Substitutions in a nanobody designed against a Bacillota mRNA interferase

A tryptophan on a β-strand is the landmark of this site on the target, an mRNA interferase from Bacillota. The starting nanobody surrounds it with framework and CDR3 residues, while CDR1 and CDR2 meet neighbouring loops. All structures and outcomes described here are computed, so statements about binding express the predicted quality of the interface and have not been tested by experiment.

Target sequence: MFPKRGELWWANLGQGSGSEQQGTRPVLIIQNNVGNRFSTTTIVAAITDADKKPIPTHVQLGNDNGLPNSSTVMLEQIRTIDKERLESKIGDLSQTDMRLISKAIRISVGLVDDW

Starting nanobody: QVQLVESGGGLVQPGGSLRLSCAASGSISSSYVMGWYRQAPGKQRELVAHIKSDGSTNYADSVKGRFTISRDNAKNTVYLQMNSLKPEDTAVYYCNEQGREYDSSGNPTGYGKVSWGQGTQVTVSS

Backbone model:
């Protein structure tokens, strides 16, 4: 069993510094599934239910993904974590939401302009 | 930090029912979200259901129509009524409480800490 791209998980992010996300938080798995299967680590994006100003690297999620509140994925807050930090699976994003996530990732890492 | 203790697990035949209870050490009336998760042998722990402070609920597709989550704030207890049980429902069931973070002005700033119980075994077998 391995975490798959597009899955939502509670993850233990530990202690952070300043404005960093810390503690157990929801995350989105964004790493490709070859990496998810064979690596000890995965790549995640942070999720919040706080109101956020719209910017191109934020994706407002739709419904029926298992999160208790309307939530935003922040693709500017990507990090590598050990898979052991993943605690419990919350649910899966729709294909529609994952297309938006993929676009926001490309913007966040400078592969396309964010006009 | 709230401590959580699950009870009500056991052995039941397919098609049977069980009611799980999750007792909290403190008030759950202000708890942001209470939930049930399960972990089957060799599988990842996954969401079953959650209930918010306003009473709204969400269920995993695999349990919709069969399971009902509820809360009794006066008893500081969350329940999972499990009907029409199937062998694939066999798992350790965990209760959790999920908080919310706020700034000094009381505005929400994000998802907060999650607290877990120790789990209760449910076995569905003939």
């Amino acid at each position: 069993m391995f975490p798959k791209r597009g899955e939502l998980w509670w993850a233990n992010l530990g202690q952070g510094s300043g404005s960093e996300q810390q503690g157990t938080r929801p995350v989105l798995i964004i790493q490709n599934n070859v990496g998810n299967r064979f690596s000890t680590t995965t790549i995640v994006a942070a999720i919040t239910d706080a109101d956020k100003k719209p910017i191109p690297t934020h994706v407002q999620l739709g419904n029926d993904n298992g999160l208790p509140n309307s939530s935003t994925v922040m693709l500017e807050q990507i990090r590598t974590i050990d898979k052991e930090r993943l605690e419990s699976k919350i649910g899966d994003l729709s294909q529609t939401d994952m297309r938006l996530i993929s676009k926001a990732i490309r913007i966040s890492v400078g592969l396309v302009d964010d006009w | 930090q709230v401590q959580l203790v699950e009870s009500g697990g056991g052995l039941v035949q397919p098609g049977g029912s069980l009611r799980l209870s999750c007792a909290a050490s403190g008030s759950i009336s202000s708890s942001y979200v209470m939930g049930w998760y399960r972990q089957a042998p060799g599988k990842q722990r996954e969401l079953v259901a959650h209930i918010k402070s306003d009473g709204s609920t969400n269920y995993a597709d695999s349990v919709k129509g069969r399971f009902t989550i509820s809360r009794d704030n006066a008893k500081n207890t969350v329940y999972l009524q499990m009907n029409s049980l199937k062998p694939e429902d066999t798992a350790v069931y965990y209760c959790n409480e999920q908080g919310r973070e706020y700034d000094s002005s009381g505005n929400p700033t994000g998802y907060g800490k999650v607290s877990w119980g120790q789990g209760t075994q449910v076995t569905v077998s003939s």

Residues are numbered sequentially along each chain, not by an antibody scheme. The target's tryptophan, Trp10, touches binder Tyr37, Gln98, Tyr111 and Val114. Binder Arg45 and Leu47 form main-chain hydrogen bonds with target Lys89, and binder Tyr32, Val33, His50 and Lys52 meet the target loop from Gly66 to Asn69. In CDR3, Arg100 and Glu101 form salt bridges with target Asp49 and Arg25, respectively. Each mutant is made from, and compared with, the best design so far, initially the starting nanobody.

G110A, in CDR3, is predicted to weaken binding. The glycine grazes target Thr48, Asp49 and Ala50, whereas alanine brushes only Asp49. Target Arg25 also loses its salt bridge with binder Glu101 and a hydrogen bond with the backbone of binder Tyr111, suggesting that even a methyl group disturbs the loop.

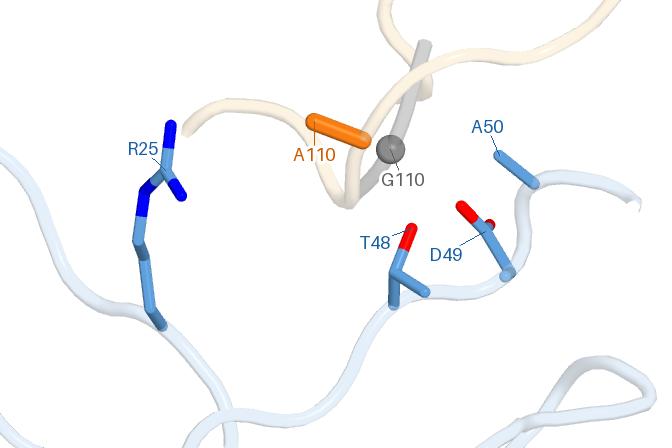
G110A near target Arg25, Thr48, Asp49 and Ala50, with the old residue in gray, the new in orange and the target's residues in blue. Dashes in these pictures mark polar contacts in a single prediction; some don't hold up in repeat predictions, and the text doesn't count them.

R100P is predicted to be highly damaging. The CDR3 arginine that pairs with target Asp49 is gone, and the mutant cannot be placed reliably on the target. Proline offers the carboxylate no hydrogen bond donor and also restricts the backbone, and both may contribute.

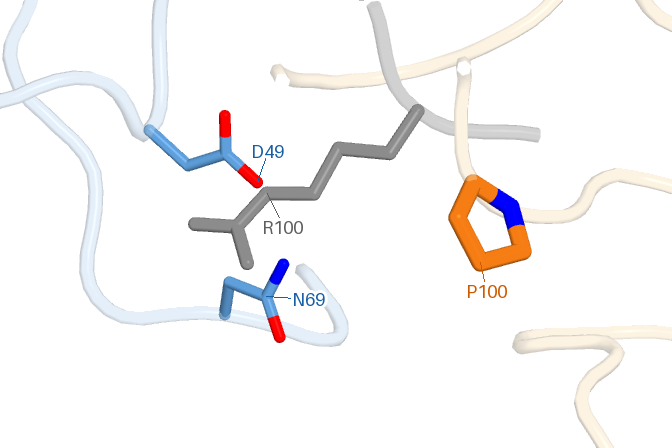
R100P beside target Asp49 and Asn69.

For G110L, the predicted effect is strongly negative. Like alanine, leucine keeps only a faint contact with target Asp49. The penalty grows with the side chain, which suggests that this part of CDR3 needs the small size or backbone freedom of glycine.

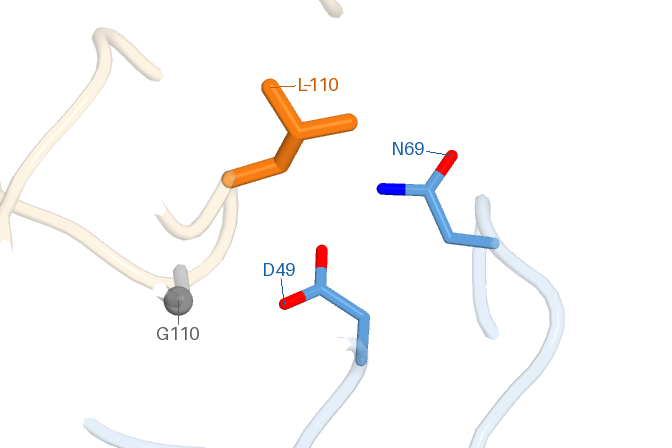
G110L near target Asp49 and Asn69, with the old binder laid onto the new pose.

R100F is predicted to weaken binding greatly. The salt bridge to target Asp49 cannot form, and no dependable model of the complex emerges. A bulky nonpolar ring is presumably a poor neighbour for a carboxylate, which favors water or polar partners.

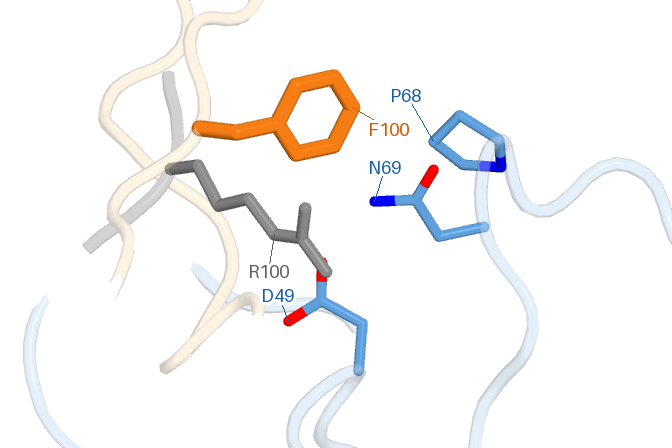
R100F with target Asp49, Pro68 and Asn69.

In CDR2, K52G is predicted to be harmful. Lysine donates hydrogen bonds to target Asn69 and the backbone of Pro68, while glycine makes no lasting contact. Binder Tyr32 newly rests against target Asp49, but this apparently does not make up for the lost bonds.

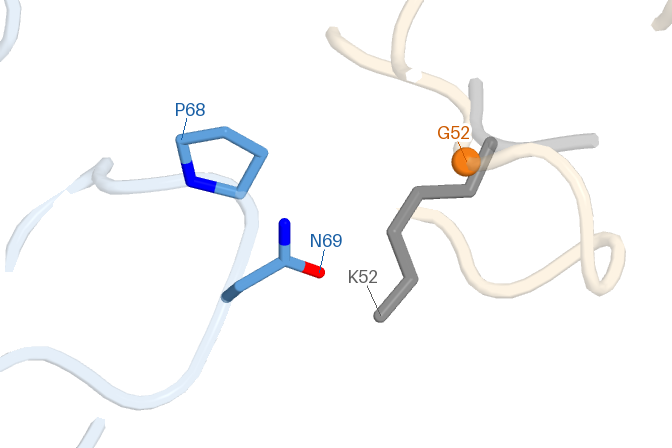
K52G facing target Pro68 and Asn69.

R100G is predicted to be deleterious. Glycine gives up the salt bridge with target Asp49 and puts no persistent contact in its place. The cost is smaller than with proline or phenylalanine, so those residues probably bring problems beyond the loss of arginine.

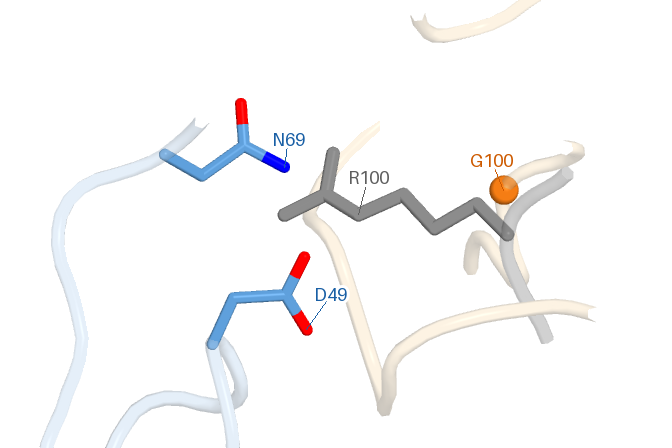
R100G beside target Asp49 and Asn69.

The triple mutant R100Y/P108V/K113S has a strongly negative predicted effect. Of the original CDR3 residues, Arg100 pairs with target Asp49, while Pro108 and Lys113 only skim target Ala50 and Arg25, respectively. The mutant's position on the target is uncertain. Tyrosine is a plausible culprit, given its resemblance to phenylalanine, but the three substitutions cannot be separated.

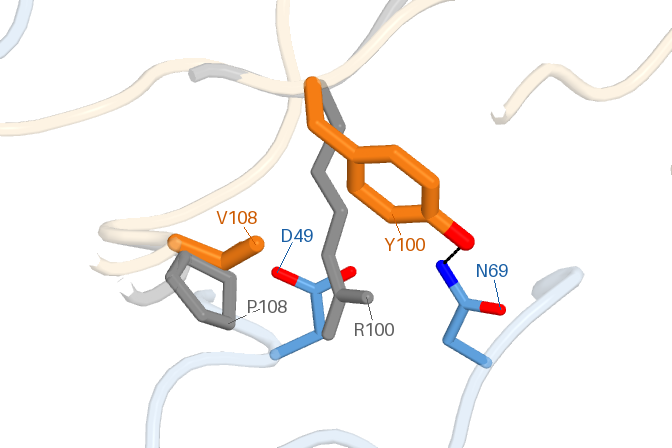
R100Y and P108V, with target Asp49 and Asn69.

E101G is predicted to be very harmful. The glutamate's salt bridge with target Arg25 disappears, and glycine does not engage the target consistently. Loss of the charge pair is the simplest explanation, although added flexibility in CDR3 may also matter.

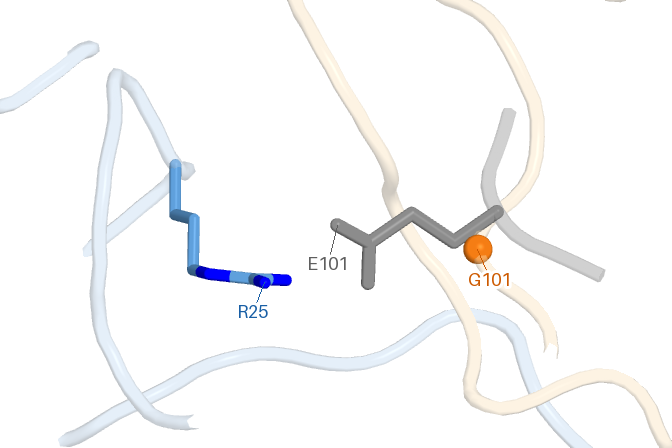
E101G opposite target Arg25.

R100H is predicted to be neutral. In place of the salt bridge, histidine lies against target Asp49 and hydrogen-bonds to it. A well-placed polar partner for the aspartate therefore seems sufficient, even without a full charge pair. The substitution is not carried forward, and the starting nanobody remains the best design so far.

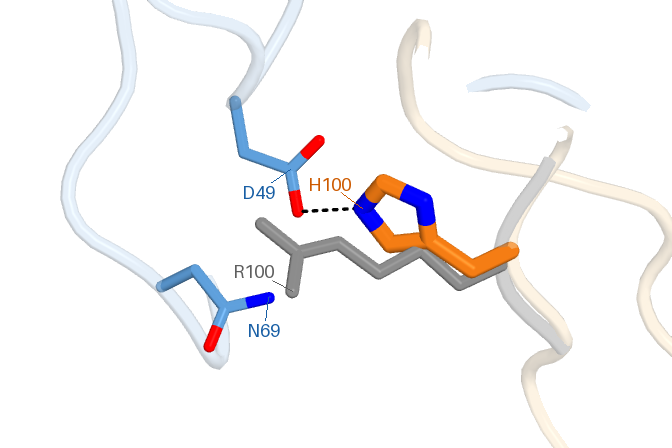
R100H beside target Asp49 and Asn69.

K113R is predicted to be beneficial, and this mutant becomes the best design so far. The CDR3 lysine only grazes target Arg25, and the arginine, which keeps the positive charge, has no stable contact in this model. The contacts do not explain the gain.

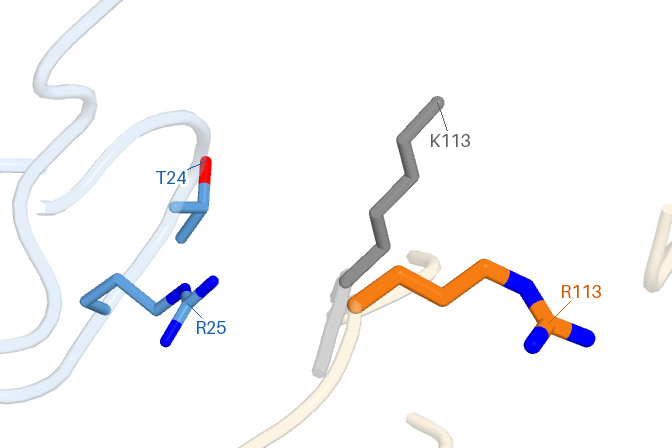
K113R near target Thr24 and Arg25.

R100Y/T109K/G110D is predicted to be severely deleterious. Before the change, binder Arg100 holds both the side chain and backbone of target Asp49, while Thr109 and Gly110 lie lightly against the target segment from Thr48 to Ala50. Afterwards, no trustworthy binding arrangement is found. The mutant removes a partner of Asp49 and puts a like charge nearby, at a position that appears to prefer glycine, but the share of each substitution is unknown.

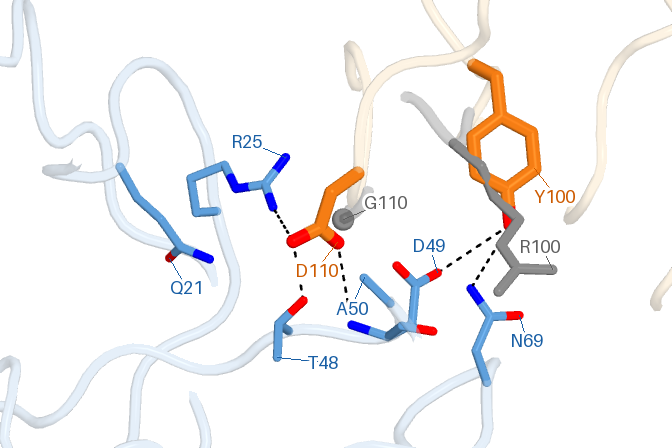
G110D and R100Y, with target residues including Arg25, Thr48, Asp49 and Ala50.

Q98I/Y102T/V114P is predicted to strengthen binding, and all three substitutions join K113R in the best design so far. Binder Ile98 sits against target Trp10, as the glutamine does, and Pro114 keeps the valine's contacts with target Trp10 and Thr24. Neither residue at position 102 engages the target steadily. Binder Tyr32 also gains hydrogen bonds to target Asp49 and Asn69, and packing against Asp49, relative to the preceding design. Nonpolar isoleucine may suit the indole ring better, and proline may stiffen CDR3, but no single substitution can be credited.

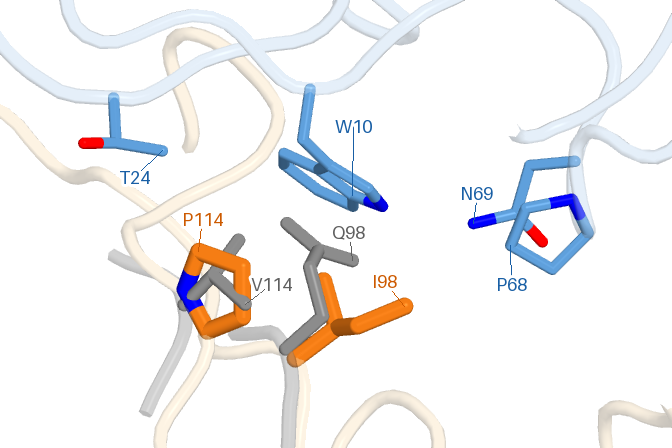
V114P and Q98I, with target Trp10, Thr24, Pro68 and Asn69.

The predicted effect of Y111S/G112D/R113F is large and negative. Binder Tyr111 nestles among target Trp10, Pro26, Thr48, Asp49, Leu67 and Pro68, with hydrogen bonds to Asp49, Asn69 and Ser71, whereas serine reaches only target Arg25. Asp112, replacing a glycine with marginal contacts, touches target Trp10 and bonds to Asn69, but brings its negative charge close to Asp49. Phe113 merely brushes target Thr24 and Arg25, where the arginine now rests against Thr24. Binder Tyr32 also loses its hold on Asp49, and Lys52 its bond to Asn69. Both the missing ring and charge repulsion are likely contributors.

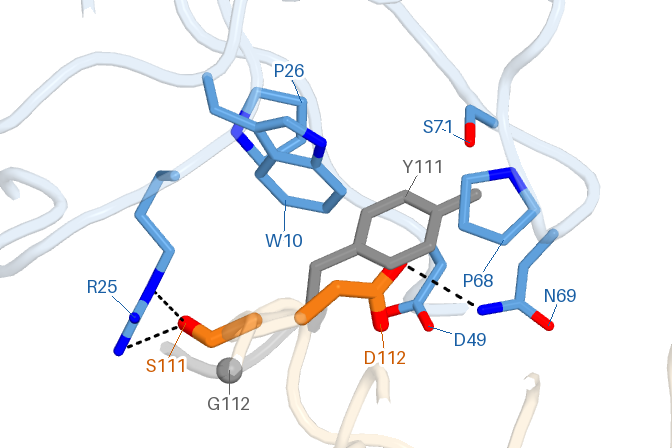
Y111S and G112D among target Trp10, Arg25, Pro26, Asp49, Pro68, Asn69 and Ser71.

P114R is predicted to weaken binding sharply. Proline lies against target Trp10 and Thr24, while arginine finds no stable partner. Since valine makes the same contacts as proline, the position seems suited to a compact nonpolar side chain.

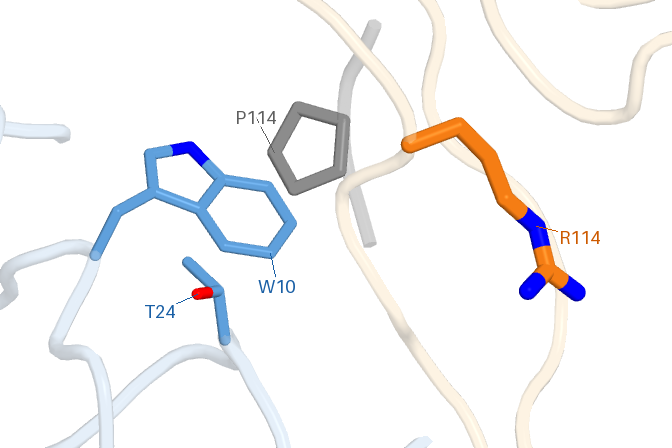
P114R beside target Trp10 and Thr24.

Y32N/I98D/Y111R is predicted to be very damaging. The nanobody adopts a different pose, in which Asn32 has no lasting contact and Asp98 and Arg111 only graze target Gln60. Gone are the hydrogen bonds from Tyr32 to target Asp49 and Asn69, the packing of Ile98 against target Trp10, and the whole network around Tyr111. Losing these together probably dislodges the binder, though their individual weights are unresolved.

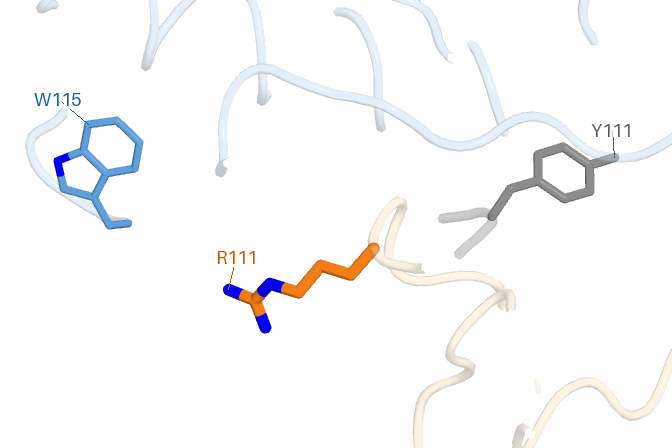
Y111R with target Trp115, the old binder laid onto the new pose.

N58Y, in CDR2, is predicted to be advantageous and is retained. Asparagine hydrogen-bonds to the backbone of target Gly66, whereas tyrosine spreads over Asp64, Asn65 and Gly66. A flat ring can lie close to the exposed backbone around a glycine. This broader contact appears to outweigh the lost bond, along with losses between binder Tyr32, Thr109 and Tyr111 and target Asp49, Thr48 and Leu67, respectively.

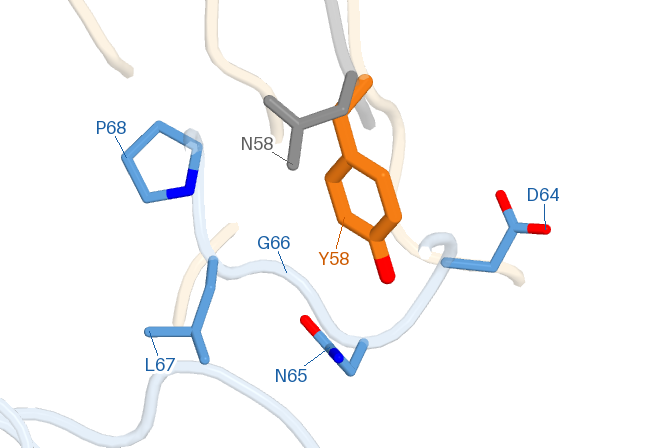
N58Y along the target loop from Asp64 to Pro68.

The best design overall is N58Y/Q98I/Y102T/K113R/V114P. It is predicted to bind far better than the starting nanobody, and its interface is modelled with confidence.

Final sequence: QVQLVESGGGLVQPGGSLRLSCAASGSISSSYVMGWYRQAPGKQRELVAHIKSDGSTYYADSVKGRFTISRDNAKNTVYLQMNSLKPEDTAVYYCNEIGRETDSSGNPTGYGRPSWGQGTQVTVSS

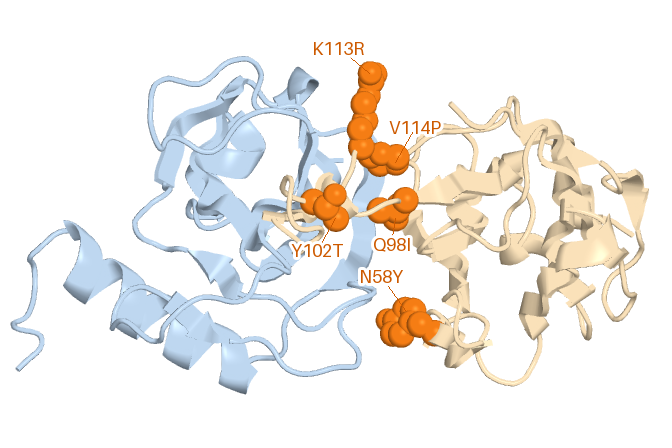
The final complex, with the target in pale blue, the binder in pale orange and side chains that differ from the start as orange spheres.

Against this target, the predictions favor a binder that covers Trp10 with compact nonpolar side chains at positions 98 and 114 and a tyrosine at 111, whose ring packs while its polar groups form hydrogen bonds. The evidence for positions 98 and 111 comes from contacts and combined substitutions only. Target Arg25 is well served by glutamate at binder position 101, and target Asp49 by arginine or histidine at 100. Along the target loop from Asp64 to Asn69, the predictions favor tyrosine at binder position 58 and a long hydrogen bond donor such as lysine at 52. Arginine is preferred to lysine at 113, for unclear reasons. Framework Tyr37, Arg45 and Leu47 hold the target's strands in both the starting and final models, but are never varied. The predictions disfavor any enlargement of binder Gly110, glycine at 52, 100 or 101, proline or a large hydrophobic ring at 100, a long charged side chain at 114 and, more tentatively, new negative charge near target Asp49.